The target is acyl carrier protein from Mycobacteriaceae.

Target sequence: MTSFPAVSQAVLSILRDDLNVDVTRVTPDARLVDDVGMDSVAFAVGMVAIEERLGVSLSEEELLTCETVGELQAAIAAKSTDE

Starting antibody Fv, numbered sequentially along each chain: VH: QVQLVQSGAEVKKPGSSVKVSCKASGGTSDVYVIGWVRQAPGQGLEWVGSVLPVIDKTNYARKFQGRVTITADKSSNIAYMELTSLRFEDTAVYYCARRDSRFLKKPSDGDGGAFAVWGQGTTVTVSS VL: QSALTQPPSASGSPGQSVTISCTGTYNDIRFTYYFSWYQQHAGKVPKLMIFEDSKRASGVPDRFSGSKSGNTASLTVSGLQAEDEADYYCSSYRSFFSPVVFGGGTKLTVL

Modelled complex:
Amino acid sequence: MTSFPAVSQAVLSILRDDLNVDVTRVTPDARLVDDVGMDSVAFAVGMVAIEERLGVSLSEEELLTCETVGELQAAIAAKSTDE
Amino acid sequence: QVQLVQSGAEVKKPGSSVKVSCKASGGTSDVYVIGWVRQAPGQGLEWVGSVLPVIDKTNYARKFQGRVTITADKSSNIAYMELTSLRFEDTAVYYCARRDSRFLKKPSDGDGGAFAVWGQGTTVTVSS
Amino acid sequence: QSALTQPPSASGSPGQSVTISCTGTYNDIRFTYYFSWYQQHAGKVPKLMIFEDSKRASGVPDRFSGSKSGNTASLTVSGLQAEDEADYYCSSYRSFFSPVVFGGGTKLTVL
Repeated sequence: MTSFPAVSQAVLSILRDDLNVDVTRVTPDARLVDDVGMDSVAFAVGMVAIEERLGVSLSEEELLTCETVGELQAAIAAKSTDE
Repeated sequence: QVQLVQSGAEVKKPGSSVKVSCKASGGTSDVYVIGWVRQAPGQGLEWVGSVLPVIDKTNYARKFQGRVTITADKSSNIAYMELTSLRFEDTAVYYCARRDSRFLKKPSDGDGGAFAVWGQGTTVTVSS
Repeated sequence: QSALTQPPSASGSPGQSVTISCTGTYNDIRFTYYFSWYQQHAGKVPKLMIFEDSKRASGVPDRFSGSKSGNTASLTVSGLQAEDEADYYCSSYRSFFSPVVFGGGTKLTVL
């Protein structure tokens, strides 16, 4: 049982490399809009990066319902098959 | 109201190239996609590729990979599709069409990722 | 979806209902797939009728409805009118930037 899983390296690399976010203080409870500062361009870039780098796609609705980095990570995990 | 106006008809020889333009006017959002869809005489619709101008990202249907280049000039709101090494089978009407995203700060003219707005089409005829 | 199969033709008399099917090849949990439907009258540009499986585009009459079950989308035209005679294309997409696949089209004839 884990109460706060660490942010995955895959998610951190998208935030850092594709979205130019300073990831040194990003935690699972960081809010995508209010804390990370994502706007419409960042959501569009993030959606493209998730599909290209991770091989899954979230719908726009699924991505927009994520409030925090942890929720985004969980949504990605729910789409992934453990290979 | 978003409108898409395309360049005029083209007659080309096999082996040459064509570049079709698509000018957008009336839109309010910077986050949108211009897709290119073609239709050969008597045939169905076929997606060629798309561009997301805000970050200049493109994707192409596998069939056209290596022969098509899609670009966008954000400052002029014009997208272009260039198709090279033309064959007789490339004779078609080429449409541009707009897809909008729900990631908007302002009201959108589009409908949820589908091709809501279409240009008038550009007829490209490849003949000897 | 890598391919979408539609019947090449469909027909009905005025006032009847007609359903056009569109079947994809697979449904993968890693992706969320949506279907859209386009109407094209002879010599005209395509017009979006249905998006996100069942939502009507602006200005589209209530007699057009869409649904999805598994990897099969359906367009139903009720109260068929002469003006509904056109080609109908389904399309599959995941998002506003994703690749797009079109079905082969269905010619709807109003008898």

All structures and binding effects described here were inferred by computation, not observed.

The first trial paired light F31Y in CDR-L1 with light S95A in CDR-L3, and computed binding was essentially unchanged. Light Tyr31 kept the phenylalanine's packing on target Val56 and Ser57 and hydrogen-bonded to the Gly55 backbone, while light Ala95 gave up the serine's contact with target Met47. Light Arg30 also lost its hold on the target's Val56 and Ser57, so gains and losses may have cancelled. Neither substitution was kept.

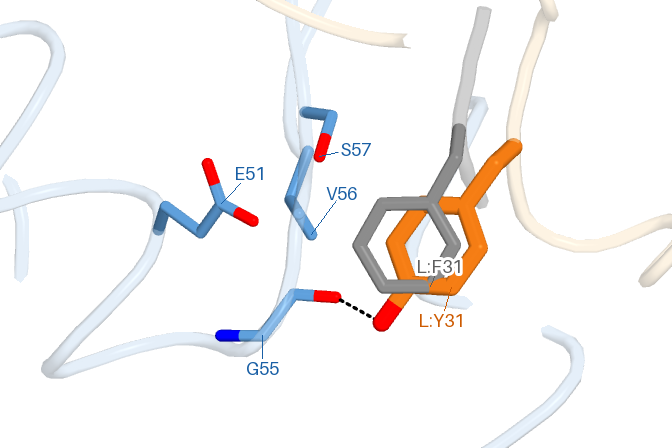
Light F31Y near target Glu51, Gly55, Val56 and Ser57, with the old side chain in gray, the new one in orange and target residues in blue. In every panel, a dashed line is a polar contact in that particular model; the text counts only contacts that most of the models share.

Heavy F103P, in CDR-H3, was computed to be unfavorable. Heavy Phe103 had nestled among target Ser40, Phe43, Ala44, Met47, Glu60, Leu63 and Leu64, a largely hydrophobic site between helices. The variant could not be placed reliably, probably because proline lacks the ring's reach and constrains the loop.

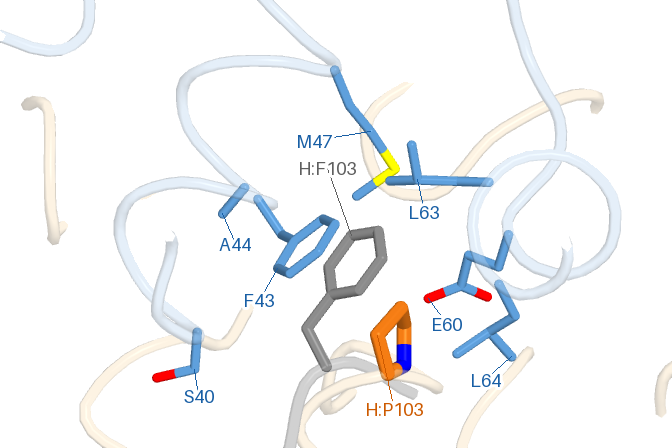
Heavy F103P with target Phe43, Met47, Leu63 and Leu64.

With light T32Q in CDR-L1, computed binding went down. Light Thr32 had hydrogen-bonded to target Glu62 and Lys79. Glutamine can make such bonds too, but no dependable complex emerged, suggesting that its polar group reached too far.

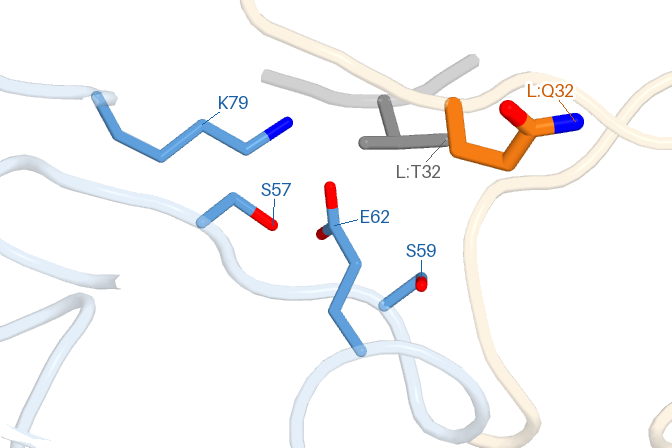
Light T32Q with target Ser57, Ser59, Glu62 and Lys79.

Light S95L also lowered computed binding. The serine had rested against target Met47, and the leucine variant had no well-defined binding mode. Although leucine generally suits a methionine neighbor, a branched, nonpolar side chain may have fitted poorly with target Glu51 close by.

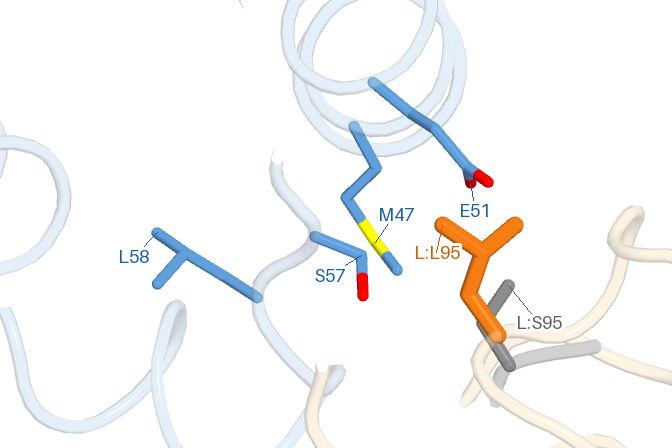
Light S95L with target Met47, Glu51, Ser57 and Leu58.

Combining light I29L in CDR-L1 with light F96W in CDR-L3 was computed to be unfavorable. Light Ile29 had only grazed target Lys79 and Thr81, whereas light Phe96 had packed against target Met47 and Glu60. The variant's placement was uncertain. Tryptophan may have crowded that site, but its effect could not be separated from the leucine's.

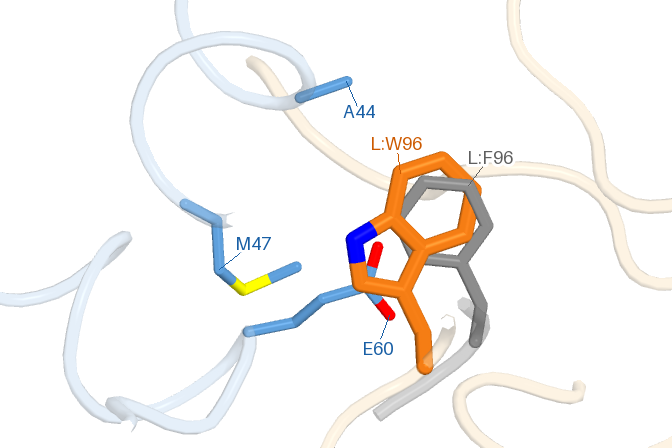
Light F96W with target Ala44, Met47 and Glu60.

Light R94N, in CDR-L3, left computed binding about level and was not adopted. The arginine's salt bridge to target Glu51 disappeared, and the asparagine only brushed Glu51 and Ser57. Light Ser95, however, picked up a hydrogen bond to that glutamate, which may have compensated.

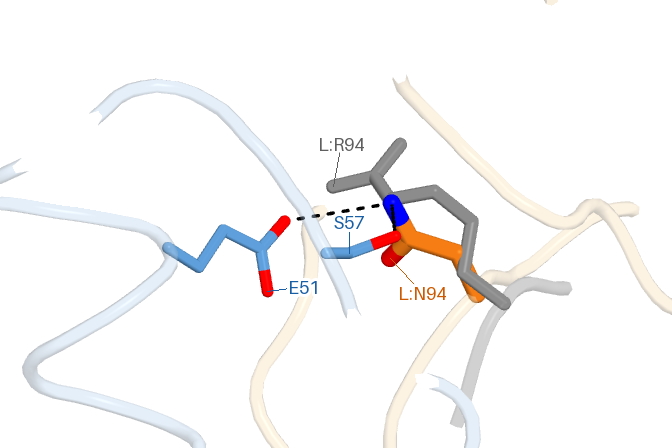
Light R94N with target Glu51 and Ser57.

Computed binding fell when light R30P and light F31Y were made together. These CDR-L1 positions had lain along the target's Gly55 to Ser57 loop, with light Arg30 packing on Val56 and forming a backbone-to-backbone hydrogen bond with Ser57. No reliable pose was found. Tyrosine had been tolerated in the first trial, so proline, which restricts the backbone and lacks an amide hydrogen, was the likelier cause.

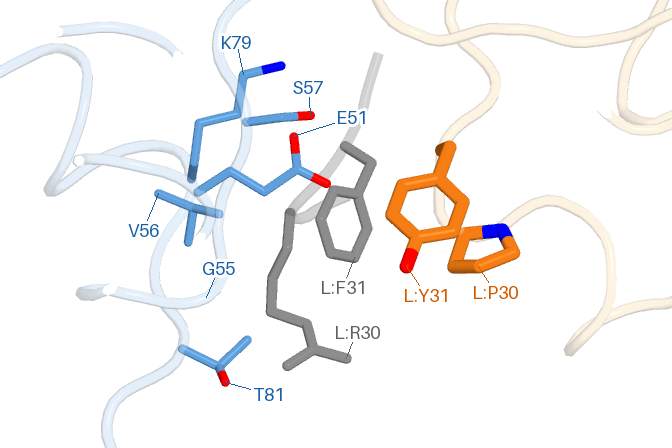
Light R30P and F31Y, laid onto the earlier design's pose, with target Gly55, Val56 and Ser57.

The pairing of heavy F103H and light R94A was computed to be unfavorable. It removed both the phenyl ring from the target's hydrophobic site and the salt bridge to target Glu51, leaving the binding mode unresolved. Since that bridge had been dispensable with asparagine, the smaller, more polar histidine was the stronger suspect, though neither substitution was tested alone.

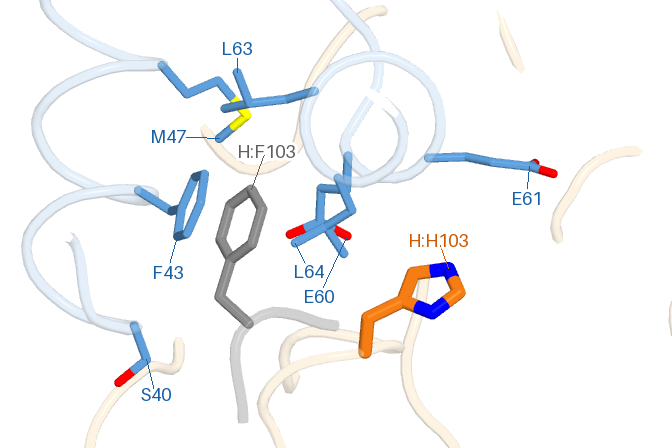
Heavy F103H, laid onto the earlier design's pose, with target Phe43, Met47, Leu63 and Leu64.

Light E52N in CDR-L2, together with light F96L, raised computed binding. Light Glu52 had made no stable target contact, whereas the asparagine hydrogen-bonded to target Glu61, and removing a negative charge beside that glutamate plausibly eased repulsion. Light Leu96 preserved the packing on target Met47 and Glu60 with less bulk. Heavy Val31 and Leu104 also gained contacts with target Ala44 and Asp39, respectively. The credit could not be divided, and both substitutions were carried forward in the best design so far.

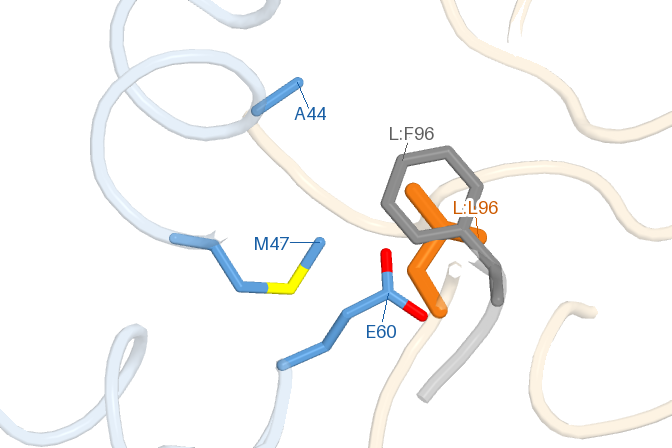
Light F96L with target Ala44, Met47 and Glu60.

On that background, heavy R99D in CDR-H3 was computed to be unfavorable. The arginine had formed a salt bridge with target Glu60, while the aspartate made no lasting contact. The charge reversal probably replaced attraction with repulsion near the target's acidic Glu60 to Glu62 stretch.

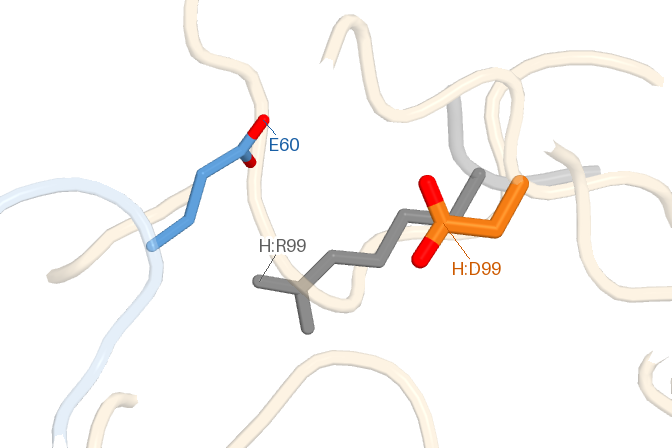
Heavy R99D with target Glu60.

Light R30G sent computed binding sharply down. Light Arg30 had packed on target Val56 and paired with the Ser57 backbone, and without it the complex could not be modelled with confidence. Glycine can still make backbone hydrogen bonds, so lost side-chain packing or a floppier CDR-L1 was the more likely explanation.

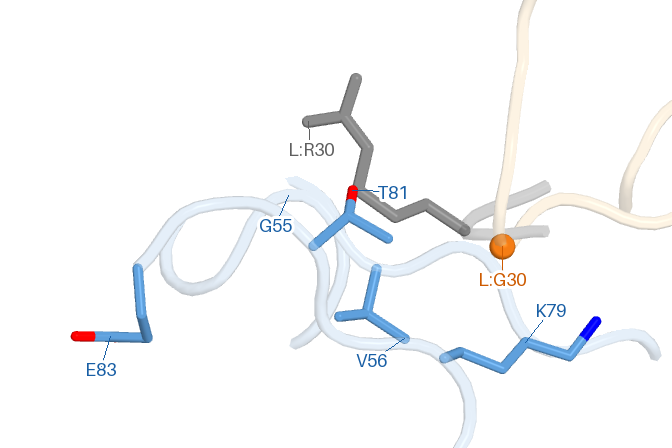
Light R30G with target Gly55, Val56 and Lys79.

Light R30Y with light F31H was computed to be strongly unfavorable. Both residues that had lined the target's Gly55 to Ser57 loop were replaced, and no convincing pose remained. Tyrosine lacks arginine's charge and flexibility, and histidine is more polar than phenylalanine, so either could have disturbed the fit.

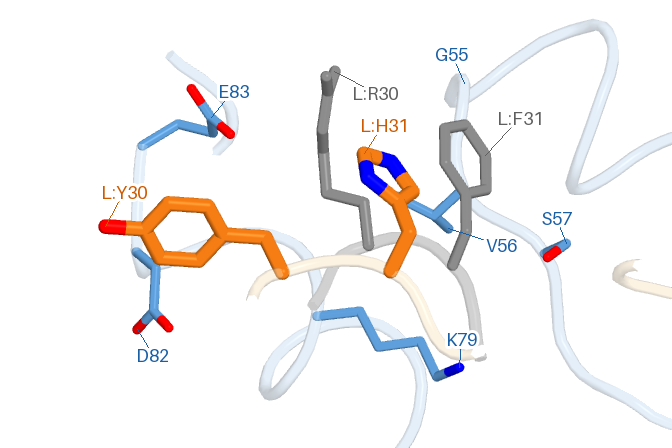
Light R30Y and F31H, laid onto the earlier design's pose, with target Gly55, Val56 and Ser57.

Computed binding went up with light Y34L in CDR-L1, which joined the best design so far. The tyrosine had packed against and hydrogen-bonded to target Ser59, yet the leucine scarcely reached it. Heavy Leu104 gained a contact with target Ser40, while heavy Val31 lost its contact with target Ala44. These changes did not explain the gain, although a smaller hydrophobic residue may have let the loops settle better.

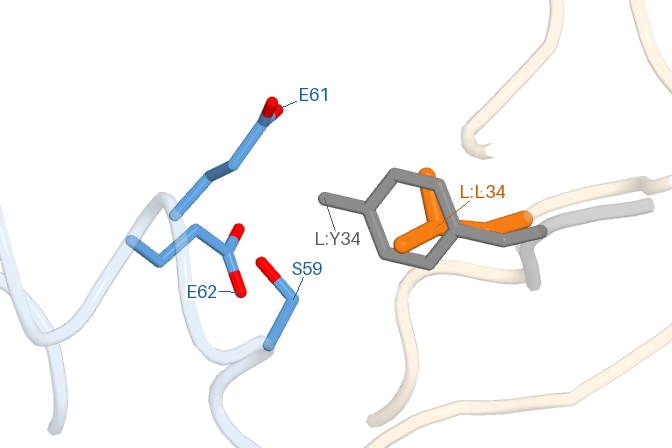
Light Y34L with target Ser59, Glu61 and Glu62.

Heavy K57Y, in CDR-H2, was computed to be unfavorable. The lysine had made a salt bridge with target Glu52. Tyrosine packed on target Val48 and Glu52 and hydrogen-bonded to the latter, but these neutral contacts apparently could not replace the charge pairing.

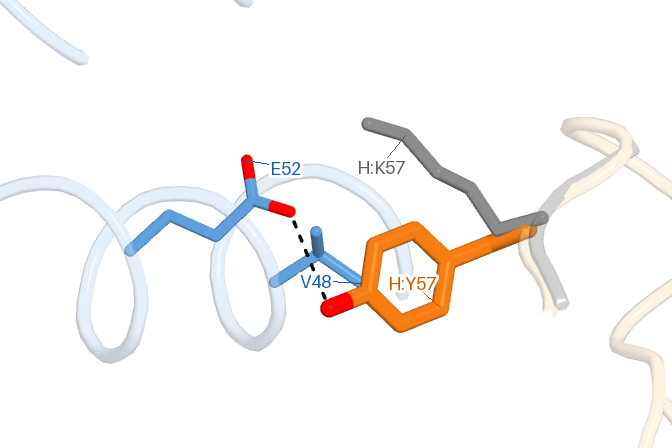
Heavy K57Y with target Val48 and Glu52.

Light L34N brought computed binding down. Leucine and asparagine both made only glancing contact with target Ser59, so the interface offered no clear reason. As they are similar in size, leucine's nonpolar character may have mattered for packing within the antibody.

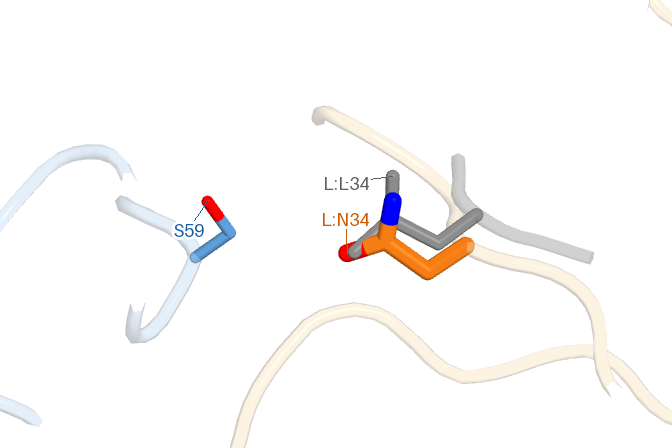
Light L34N with target Ser59.

For light T32S, the computed effect was unfavorable. Serine kept the hydrogen bonds to target Glu62 and Lys79 but lost threonine's packing on Glu62. Taken with the glutamine result, this suggested that the site needed both a short reach and threonine's methyl group.

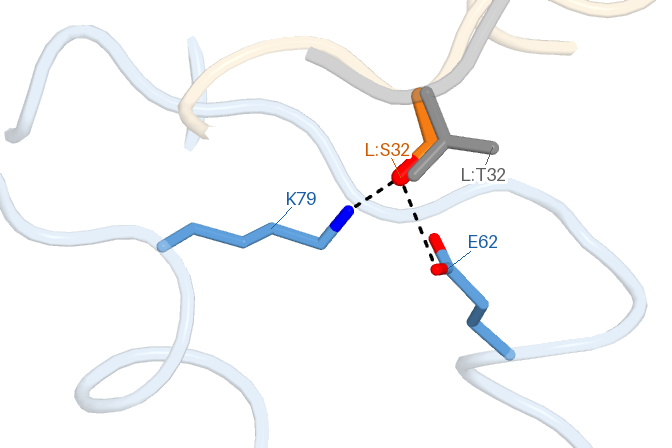
Light T32S with target Glu62 and Lys79.

Light S95H was computed to be favorable and was carried forward. Histidine maintained the serine's packing on target Met47 and added a hydrogen bond to target Glu51, although heavy Leu104 lost contact with target Ser40. A flat, polar ring could evidently serve both the methionine and the glutamate, whereas the leucine tried earlier offered no side-chain hydrogen bond.

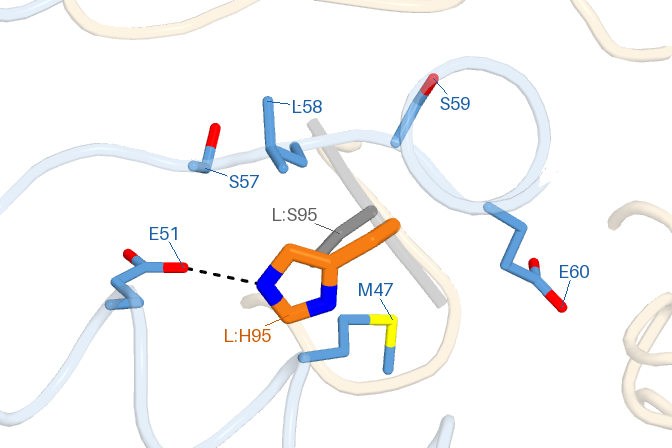
Light S95H with target Met47, Glu51, Ser57 and Leu58.

When heavy V31I in CDR-H1 was combined with light R94F, computed binding dropped steeply. Heavy Val31 had packed on target Ser40 and Val41, and light Arg94 had formed a salt bridge with target Glu51 and packed on Ser57. The variant had no trustworthy pose. Isoleucine may have crowded the helix, or phenylalanine may have suited the polar site less well than arginine or asparagine.

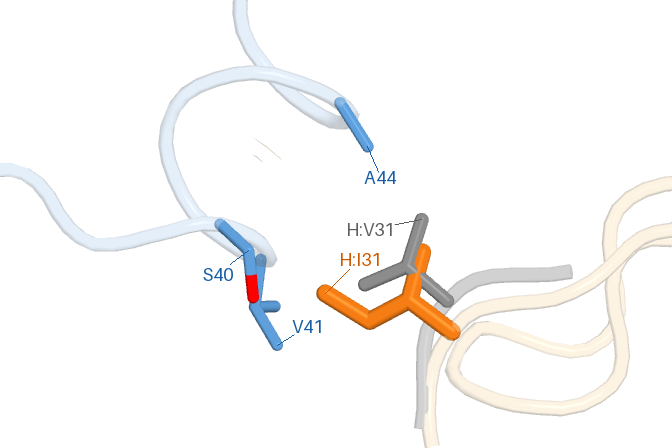
Heavy V31I, laid onto the earlier design's pose, with target Ser40, Val41 and Ala44.

The best design overall carried light Y34L, E52N, S95H and F96L, with the heavy chain unchanged. Its computed binding was far above that of the starting design, and its interface was predicted with confidence.

Final sequence: VH: QVQLVQSGAEVKKPGSSVKVSCKASGGTSDVYVIGWVRQAPGQGLEWVGSVLPVIDKTNYARKFQGRVTITADKSSNIAYMELTSLRFEDTAVYYCARRDSRFLKKPSDGDGGAFAVWGQGTTVTVSS VL: QSALTQPPSASGSPGQSVTISCTGTYNDIRFTYLFSWYQQHAGKVPKLMIFNDSKRASGVPDRFSGSKSGNTASLTVSGLQAEDEADYYCSSYRHLFSPVVFGGGTKLTVL

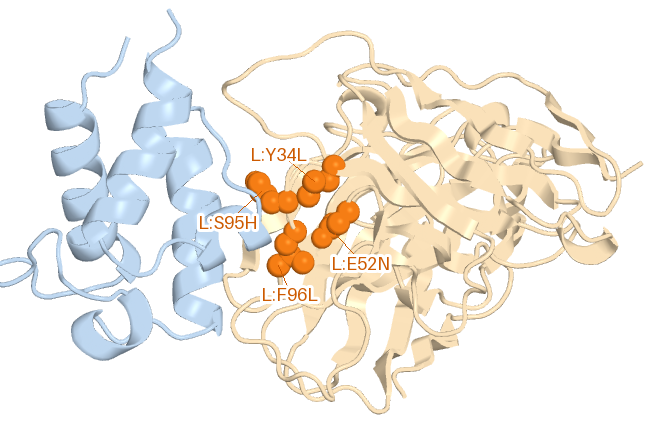
The whole final complex, with the target in pale blue, the binder in pale orange and side chains that differ from the start as orange spheres.

For this target, the predictions favored a hydrophobic anchor surrounded by partners for its glutamates. Heavy Phe103 filled the site around target Phe43, Met47, Leu63 and Leu64, with light Leu96 packing on Met47 and heavy Val31 and Val54 on target Val41. Light Arg30 and Phe31 held the target's Gly55 to Ser57 loop, and light Thr32 supplied a short, branched hydroxyl side chain for target Glu62 and Lys79.

Positive charge was preferred at heavy 57 and 99, facing target Glu52 and Glu60, and heavy Arg102 paired with target Glu61. The favored designs also offered hydrogen-bonding partners, light Asn52 for target Glu61 and light His95 for target Glu51, and had a medium-sized nonpolar residue at light 34. Light 94 accepted arginine or asparagine. The predictions argued against placing acidic residues beside the target's glutamates, putting proline at heavy 103, stripping the side chain from light 30, lengthening or trimming light Thr32, and using leucine at light 95.